# Mutating a minibinder against the S1 motif domain of polyribonucleotide nucleotidyltransferase

The target was the S1 motif domain of polyribonucleotide nucleotidyltransferase from Christiangramia forsetii.

Target sequence: GSVYEVKVIKVLDFGAVVEYMDAPGNEVLLHISELAWERTNDVNDVLKLGDVLDVKYFGLDPKTRKDKVSRK

Starting minibinder: SNEEEEEEELELLADAIISLFDKAAESDGPEARDYLKRAAEIALKNAGRSKAPTVFEKIARLAPDLGEAFEEFKRIVANQ

Predicted complex (target, then binder):
């Protein structure tokens, strides 16, 4: 999958909403299970509002209609 | 509105839980069960018991072929 630079715009207990840096207004959920190879118990331990990071894109899930991205 | 925002967050919660079911399906015994326990914890923390049925409905609609994983997840939620 392609790598994109994103910015954390909202932190949730189960992940983070991130925005593509080169396409403002395009948001995707980065799931808690995709933050690290290690088990993540608290999203705030690994991400903060405003963080910029790289994510890998794995396609569109046709059932949920959400981009599938991972930090792994 | 507040209700529209809540519905959107419950949809995102369902998406996250489905992602954990996918991880469980890729895992064996103890690790798979751990993913389902994590999904149940997240559901209860973010939806509570009052909104858990709504989350269950969203999960079933978005991923209708979950089978035993969904049933185990619901059992864990009921027992916590």
């Amino acid at each position: 999958g392609s790598v994109y630079e994103v910015k954390v715009i909202k932190v949730l207990d189960f992940g983070a909403v991130v925005e593509y840096m080169d396409a403002p207004g395009n948001e995707v959920l980065l799931h808690i299970s995709e933050l690290a190879w290690e088990r993540t118990n608290d999203v705030n331990d690994v991400l903060k509002l405003g963080d910029v990071l790289d994510v890998k894109y794995f396609g569109l899930d046709p059932k949920t209609r959400k981009d599938k991205v991972s930090r792994k | 509105s507040n209700e529209e925002e809540e519905e959107e967050e419950l949809e995102l919660l369902a998406d996250a839980i489905i992602s954990l079911f996918d991880k469980a399906a890729e895992s064996d015994g103890p690790e798979a069960r751990d993913y389902l326990k994590r999904a149940a914890e997240i559901a209860l923390k973010n939806a509570g018991r009052s909104k858990a049925p709504t989350v269950f409905e969203k999960i079933a609609r978005l991923a209708p072929d979950l089978g035993e994983a969904f049933e185990e997840f619901k059992r864990i939620v009921a027992n916590q």

Every statement here about binding, like every structure, came from a computed prediction rather than a measurement.

Variant 1. The first mutation, L66D, replaced a binder loop leucine that had no stable contact with the target. It was flagged as probably indistinguishable in predicted binding from the start, which remained the working design. The aspartate formed a salt bridge with target K63, and binder A16 and L20 met target H31, but binder S19 lost its hydrogen bond to target S33. These changes may have offset one another.

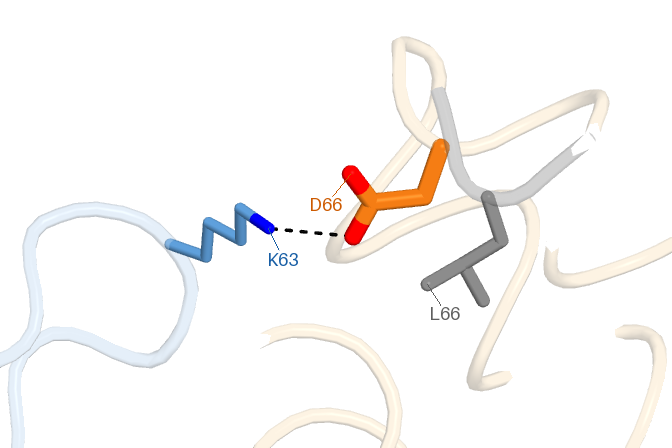
L66D beside target K63, with the old side chain in gray, the new one in orange and the target in blue. In every panel, a dashed line is a polar contact in that particular model; the description keeps to bonds found in a majority of the models.

Variant 2. L20Y changed a helix 1 leucine that only grazed target S33. Predicted binding far surpassed that of the working design, and the mutation was carried forward. The tyrosine lay against target H31, although the hydrogen bond from binder S19 to target S33 disappeared. An aromatic ring probably offered the histidine a broader, flatter partner than leucine could.

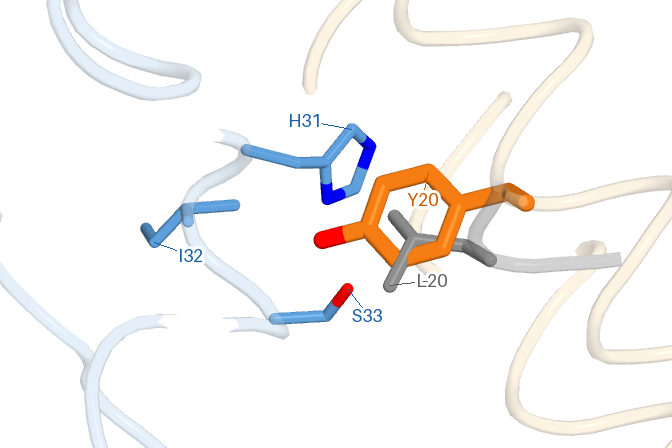
L20Y with target H31, I32 and S33.

Variant 3. E5D shortened a helix 1 glutamate that formed a salt bridge with target K10. Taken on its own, it appeared neutral for predicted binding and was not kept. The aspartate made no lasting target contact, suggesting that this bridge had contributed little.

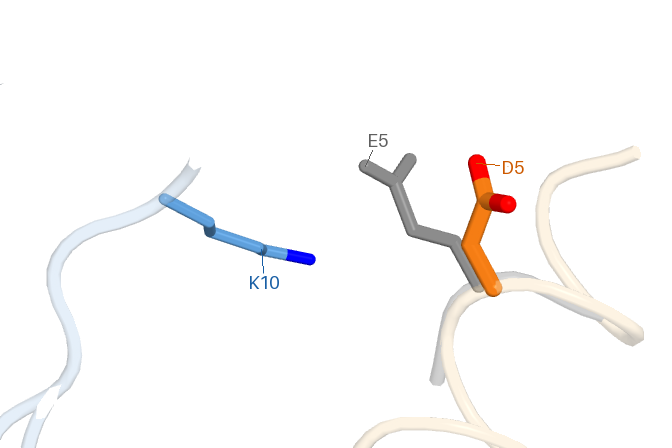
E5D with target K10.

Variant 4. S19Y enlarged a helix 1 serine that rested against target H31. The prediction flagged it as probably tighter, and it became the working design. The tyrosine touched target H31, E34 and K68 and hydrogen-bonded to E34. Target K63 also gained packing from binder I18 and a salt bridge from binder D22. The long ring, tipped with a hydroxyl, likely covered surface beyond serine's reach.

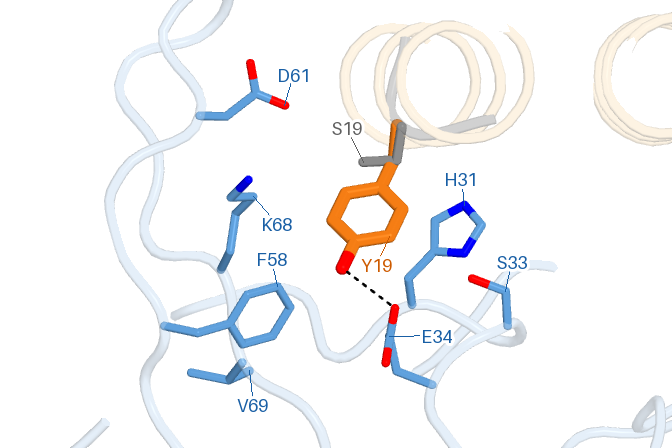
S19Y among target residues including H31, E34 and K68.

Variant 5. E11D/Y20F/L66D altered two helix 1 residues, E11 with no regular partner and Y20 against target H31, along with loop residue L66, which by now touched target K63. Modelled binding surpassed that of the working design, and all three mutations were adopted. Binder D11 remained unengaged, F20 contacted target H31 and I32, and D66 added a salt bridge to target K63. Binder E9 and A63 lost packing against target K10 and K63, respectively. Either the phenylalanine or the new charge pair could have helped, but no mutation was isolated in this background, and L66D alone had earlier made no clear difference.

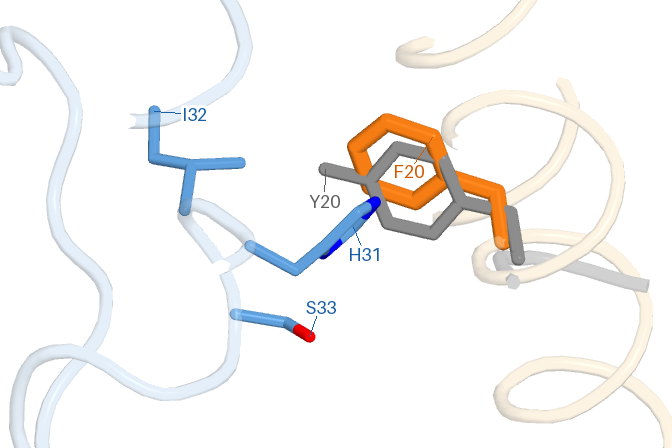
Y20F with target H31, I32 and S33.

Variant 6. R33E reversed the charge of a helix 2 residue with no persistent target contact. By itself, it appeared to disfavor binding in the model and was dropped. The glutamate found no partner either, while binder E9 gained packing against target L12. The contacts did not explain the loss.

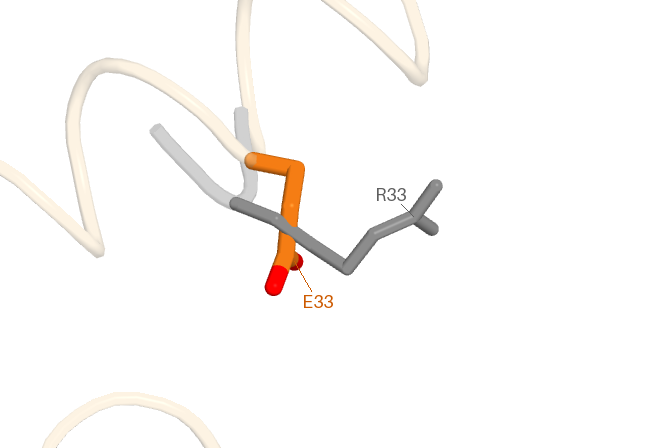
R33E, with no target residue near enough to draw.

Variant 7. A16S added a hydroxyl to a helix 1 alanine that sat against target F14 and shared a backbone hydrogen bond with target H31. It was flagged as probably level with the working design in predicted binding and was set aside. Serine kept both contacts and added a hydrogen bond to H31, which perhaps only repaid the cost of stripping water from the hydroxyl.

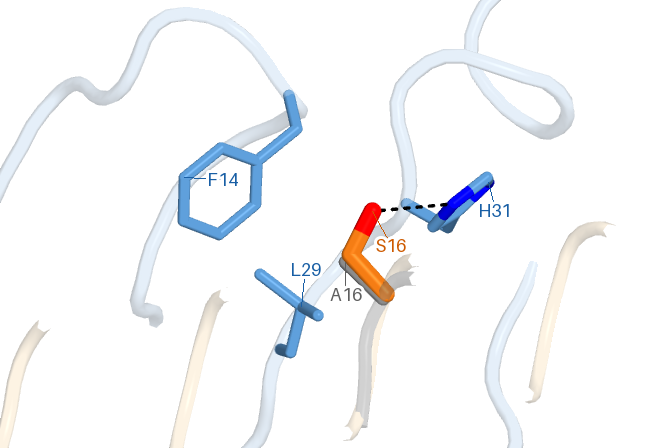
A16S with target F14, L29 and H31.

Variant 8. T54I replaced a helix 3 threonine that did not engage the target. Computed binding resembled that of the working design, which stayed unchanged. Isoleucine made no stable contact either, so its extra hydrophobic surface presumably had nothing on the target to cover.

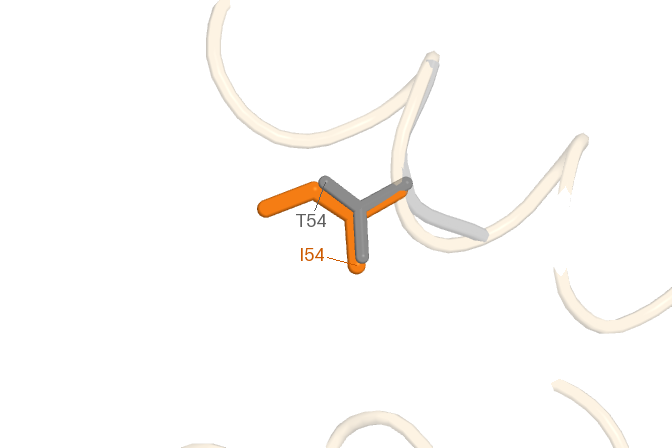
T54I, with no target residue close enough to show.

Variant 9. L12A/A16L/N46D changed three binder residues that touched target F14. In helix 1, L12 lay near A16, which also had its backbone hydrogen bond with target H31; in helix 2, N46 also contacted and hydrogen-bonded to target D13. Taken together, the mutations appeared to disfavor predicted binding strongly and were rejected. The binder could not be placed reliably, leaving the new contacts unknown. A cavity at position 12, crowding at 16 or repulsion between D46 and target D13 could each have contributed.

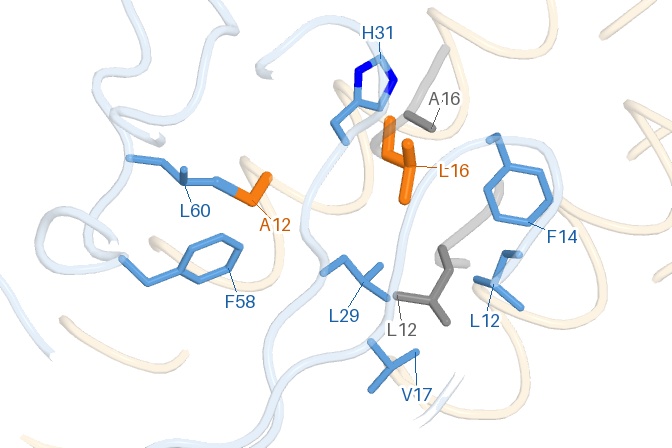
A16L and L12A among target residues including F14, V17, L29 and H31.

Variant 10. P30A replaced a helix 2 proline that had no consistent target partner. The prediction marked it as probably no different from the working design, and it was not retained. Alanine also stayed clear of the target, and any added backbone freedom seemed to matter little.

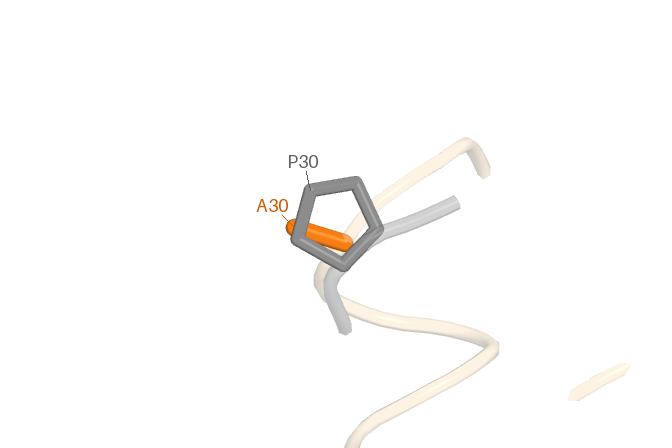
P30A, with no target residue within drawing range.

Variant 11. L13R put a positive charge in place of a helix 1 leucine that leaned on target F14. Predicted binding trailed that of the working design, so leucine stayed. Arginine still touched F14 and formed a salt bridge with target D13. Among other shifts, however, binder N46 lost its packing against both, and binder E9 came near the like-charged D13. The bridge probably did not make up for disturbing its neighbors.

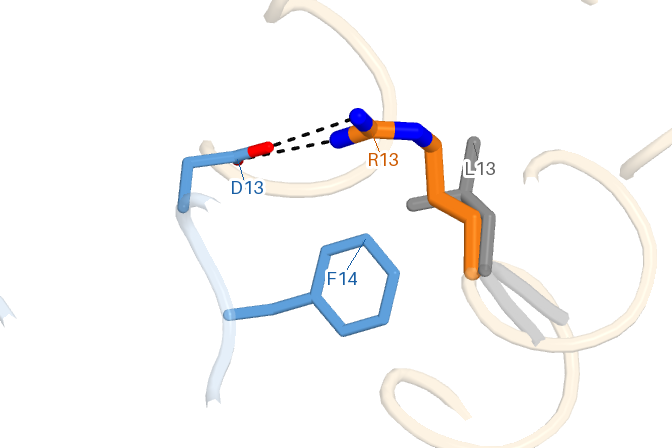
L13R with target D13 and F14.

Variant 12. Y19L replaced the helix 1 tyrosine that spanned target H31, E34 and K68. On its own, it appeared to weaken modelled binding and was discarded. Leucine reached only H31 and could not hydrogen-bond to E34, supporting the idea that tyrosine's value lay in its reach, its hydroxyl or both.

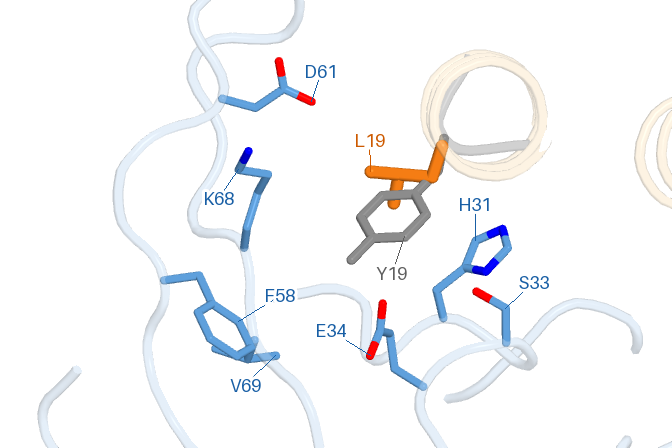
Y19L among target residues including H31, E34 and K68.

Variant 13. L13I exchanged the helix 1 leucine at position 13, against target F14, for its isomer. It was flagged as probably equivalent in predicted binding, and the working design stood. Isoleucine preserved that contact, while binder L12 met target V17 and binder I42 met target D13. The position seemed to accept either branching pattern in a hydrophobic side chain of this size.

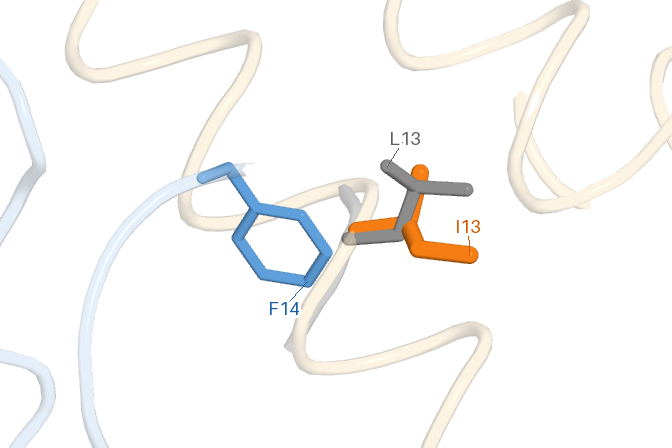
L13I with target F14.

Variant 14. A16S/A60Q/A69L changed the helix 1 alanine beside target F14 and H31, plus alanines in helices 3 and 4 that lacked target partners. Computed binding resembled that of the working design, and none was kept. Serine again added a hydrogen bond to H31, while binder Q60 and L69 stayed off the interface. This agreed with the result for A16S alone.

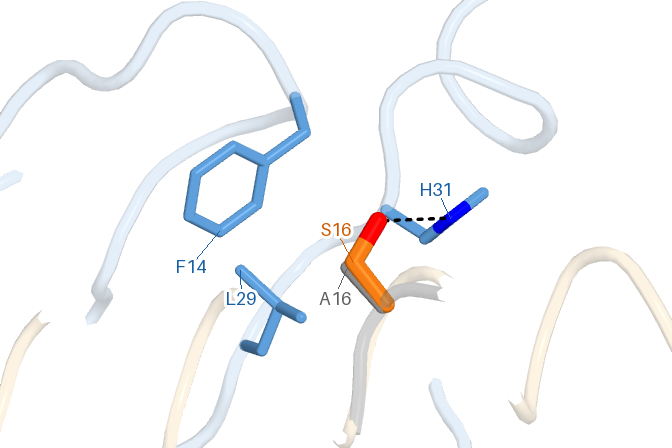
A16S with target F14, L29 and H31.

Variant 15. L12F substituted an aromatic ring for a helix 1 leucine in contact with target F14. Taken alone, it appeared to disfavor binding severely in the prediction and was rejected. No trustworthy bound arrangement emerged, so the contacts could not be read. The larger, more rigid ring may not have fitted the space that leucine occupied.

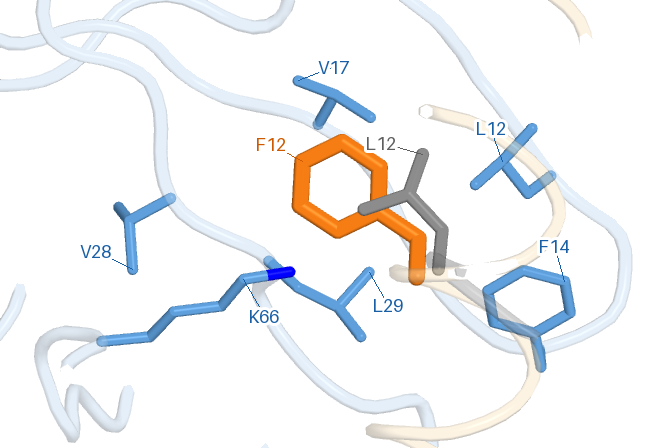
L12F among target residues including F14, V17 and L29.

Variant 16. F20V exchanged the helix 1 phenylalanine lying against target H31 and I32 for valine. The prediction flagged it as probably far looser than the working design, and phenylalanine stayed. Valine merely brushed H31. The salt bridge from binder D34 to target R39 and the hydrogen bond from binder N46 to target D13 also vanished, suggesting that the ring had helped seat the wider interface.

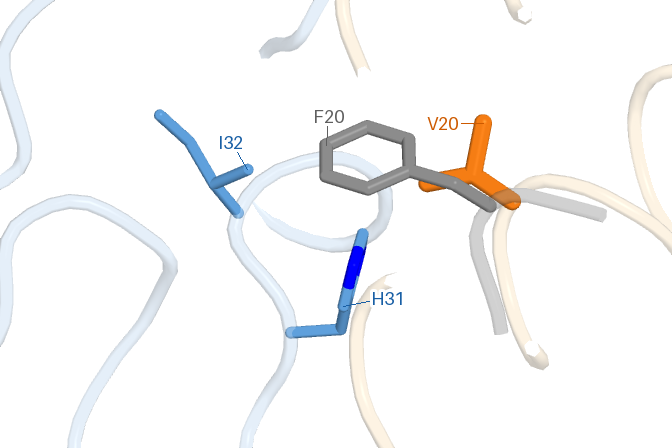
F20V with target H31 and I32.

Variant 17. D22I replaced a helix 1 aspartate that paired with target K63 while sitting near the like-charged target D61. Modelled binding fell behind that of the working design, and the mutation was dropped. Isoleucine only skimmed target D61 and P62. The lost salt bridge was probably worth more than any relief from repulsion.

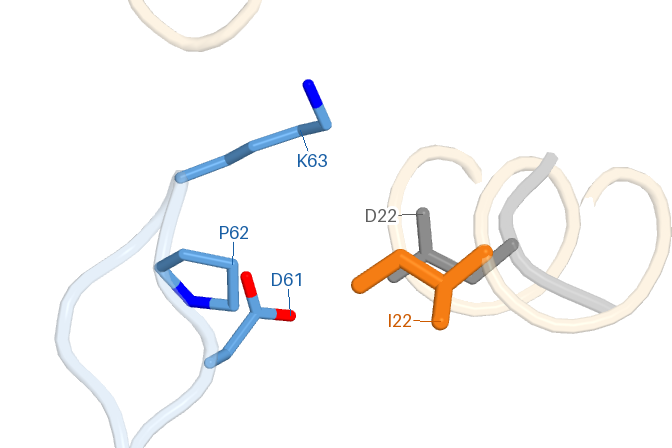
D22I with target D61, P62 and K63.

Variant 18. K23D/E41K/I59V changed a helix 1 lysine that paired with target E34 near target K72, along with residues in helices 2 and 3 that had no lasting target contact. As a set, the mutations appeared neutral for predicted binding and were not adopted. Binder D23 hydrogen-bonded to target S33 but faced the negative E34, K41 and V59 found no partners, and binder N46 lost packing against target D13. Gains and losses may have balanced, though the individual effects were not separated.

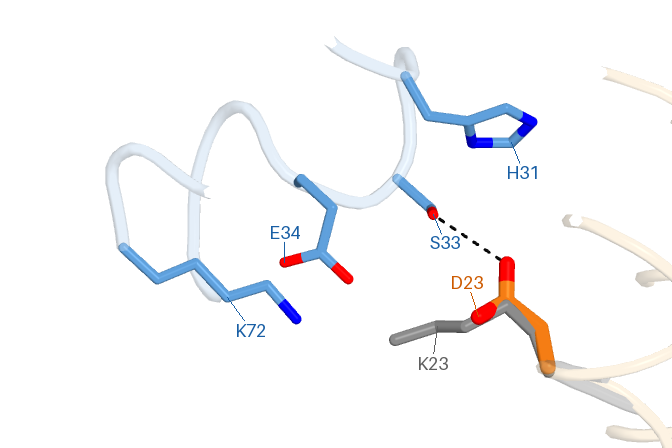
K23D with target H31, S33, E34 and K72.

Variant 19. Y19F/K45P/L62Y altered the helix 1 tyrosine against target H31, E34 and K68, a helix 2 lysine salt-bridged to target D13, and a helix 3 leucine that grazed target K63 and T64. Predicted binding trailed far behind that of the working design, and the set was discarded. The model gave no dependable placement. Proline could have distorted helix 2 while removing its bridge to D13, but the missing hydroxyl at position 19 or the added bulk at 62 could also have mattered.

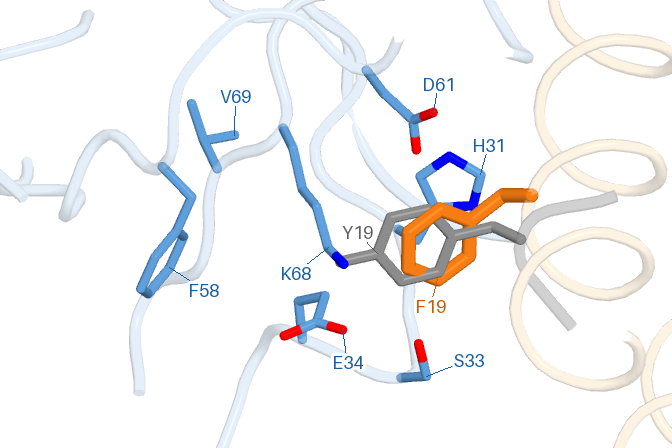
Y19F among target residues including H31, E34 and K68.

The best design overall was variant 5, which carried E11D/S19Y/L20F/L66D relative to the start. It was predicted to bind far better than the starting minibinder, and its interface was modelled with confidence.

Final sequence: SNEEEEEEELDLLADAIIYFFDKAAESDGPEARDYLKRAAEIALKNAGRSKAPTVFEKIARLAPDDGEAFEEFKRIVANQ

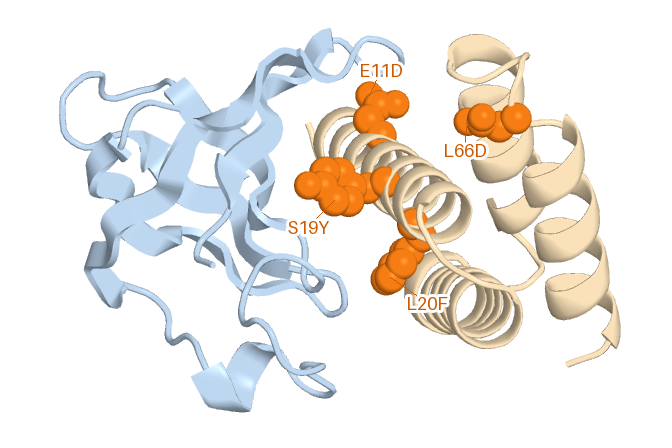
The whole final complex, with the target in pale blue, the binder in pale orange and the side chains that differ from the start as orange spheres.

Above all, the predictions favored a pair of aromatic residues on binder helix 1 around target H31. Position 20 did well with phenylalanine or tyrosine, and much less well with leucine or valine. Position 19 preferred tyrosine, which reached on to target E34 and K68, over serine or leucine. Around target F14, the preference was for modest side chains: leucine at binder position 12, leucine or isoleucine at 13, and alanine or serine at 16. Binder I42 and N46 completed that patch, although neither was tested alone.

Around this core, the predictions favored aspartate at binder position 22, facing target K63. Binder D66 paired with the same lysine, though it showed no benefit by itself. The best design also held salt bridges from binder E9, D15, K23, D34 and K45 to target K10, K66, E34, R39 and D13, respectively, but their separate worth was not established.

The changes to avoid, by these predictions, were phenylalanine at binder position 12, arginine at 13, loss of either ring at 19 or 20, isoleucine at 22 and, for unclear reasons, glutamate at 33. Remodelling several neighbors of target F14 at once also fared badly, as did a combination that put proline within helix 2. An extra hydrogen bond or salt bridge was not enough by itself, and the clearest predicted gains came when a ring covered more of the target while the packing around F14 was preserved.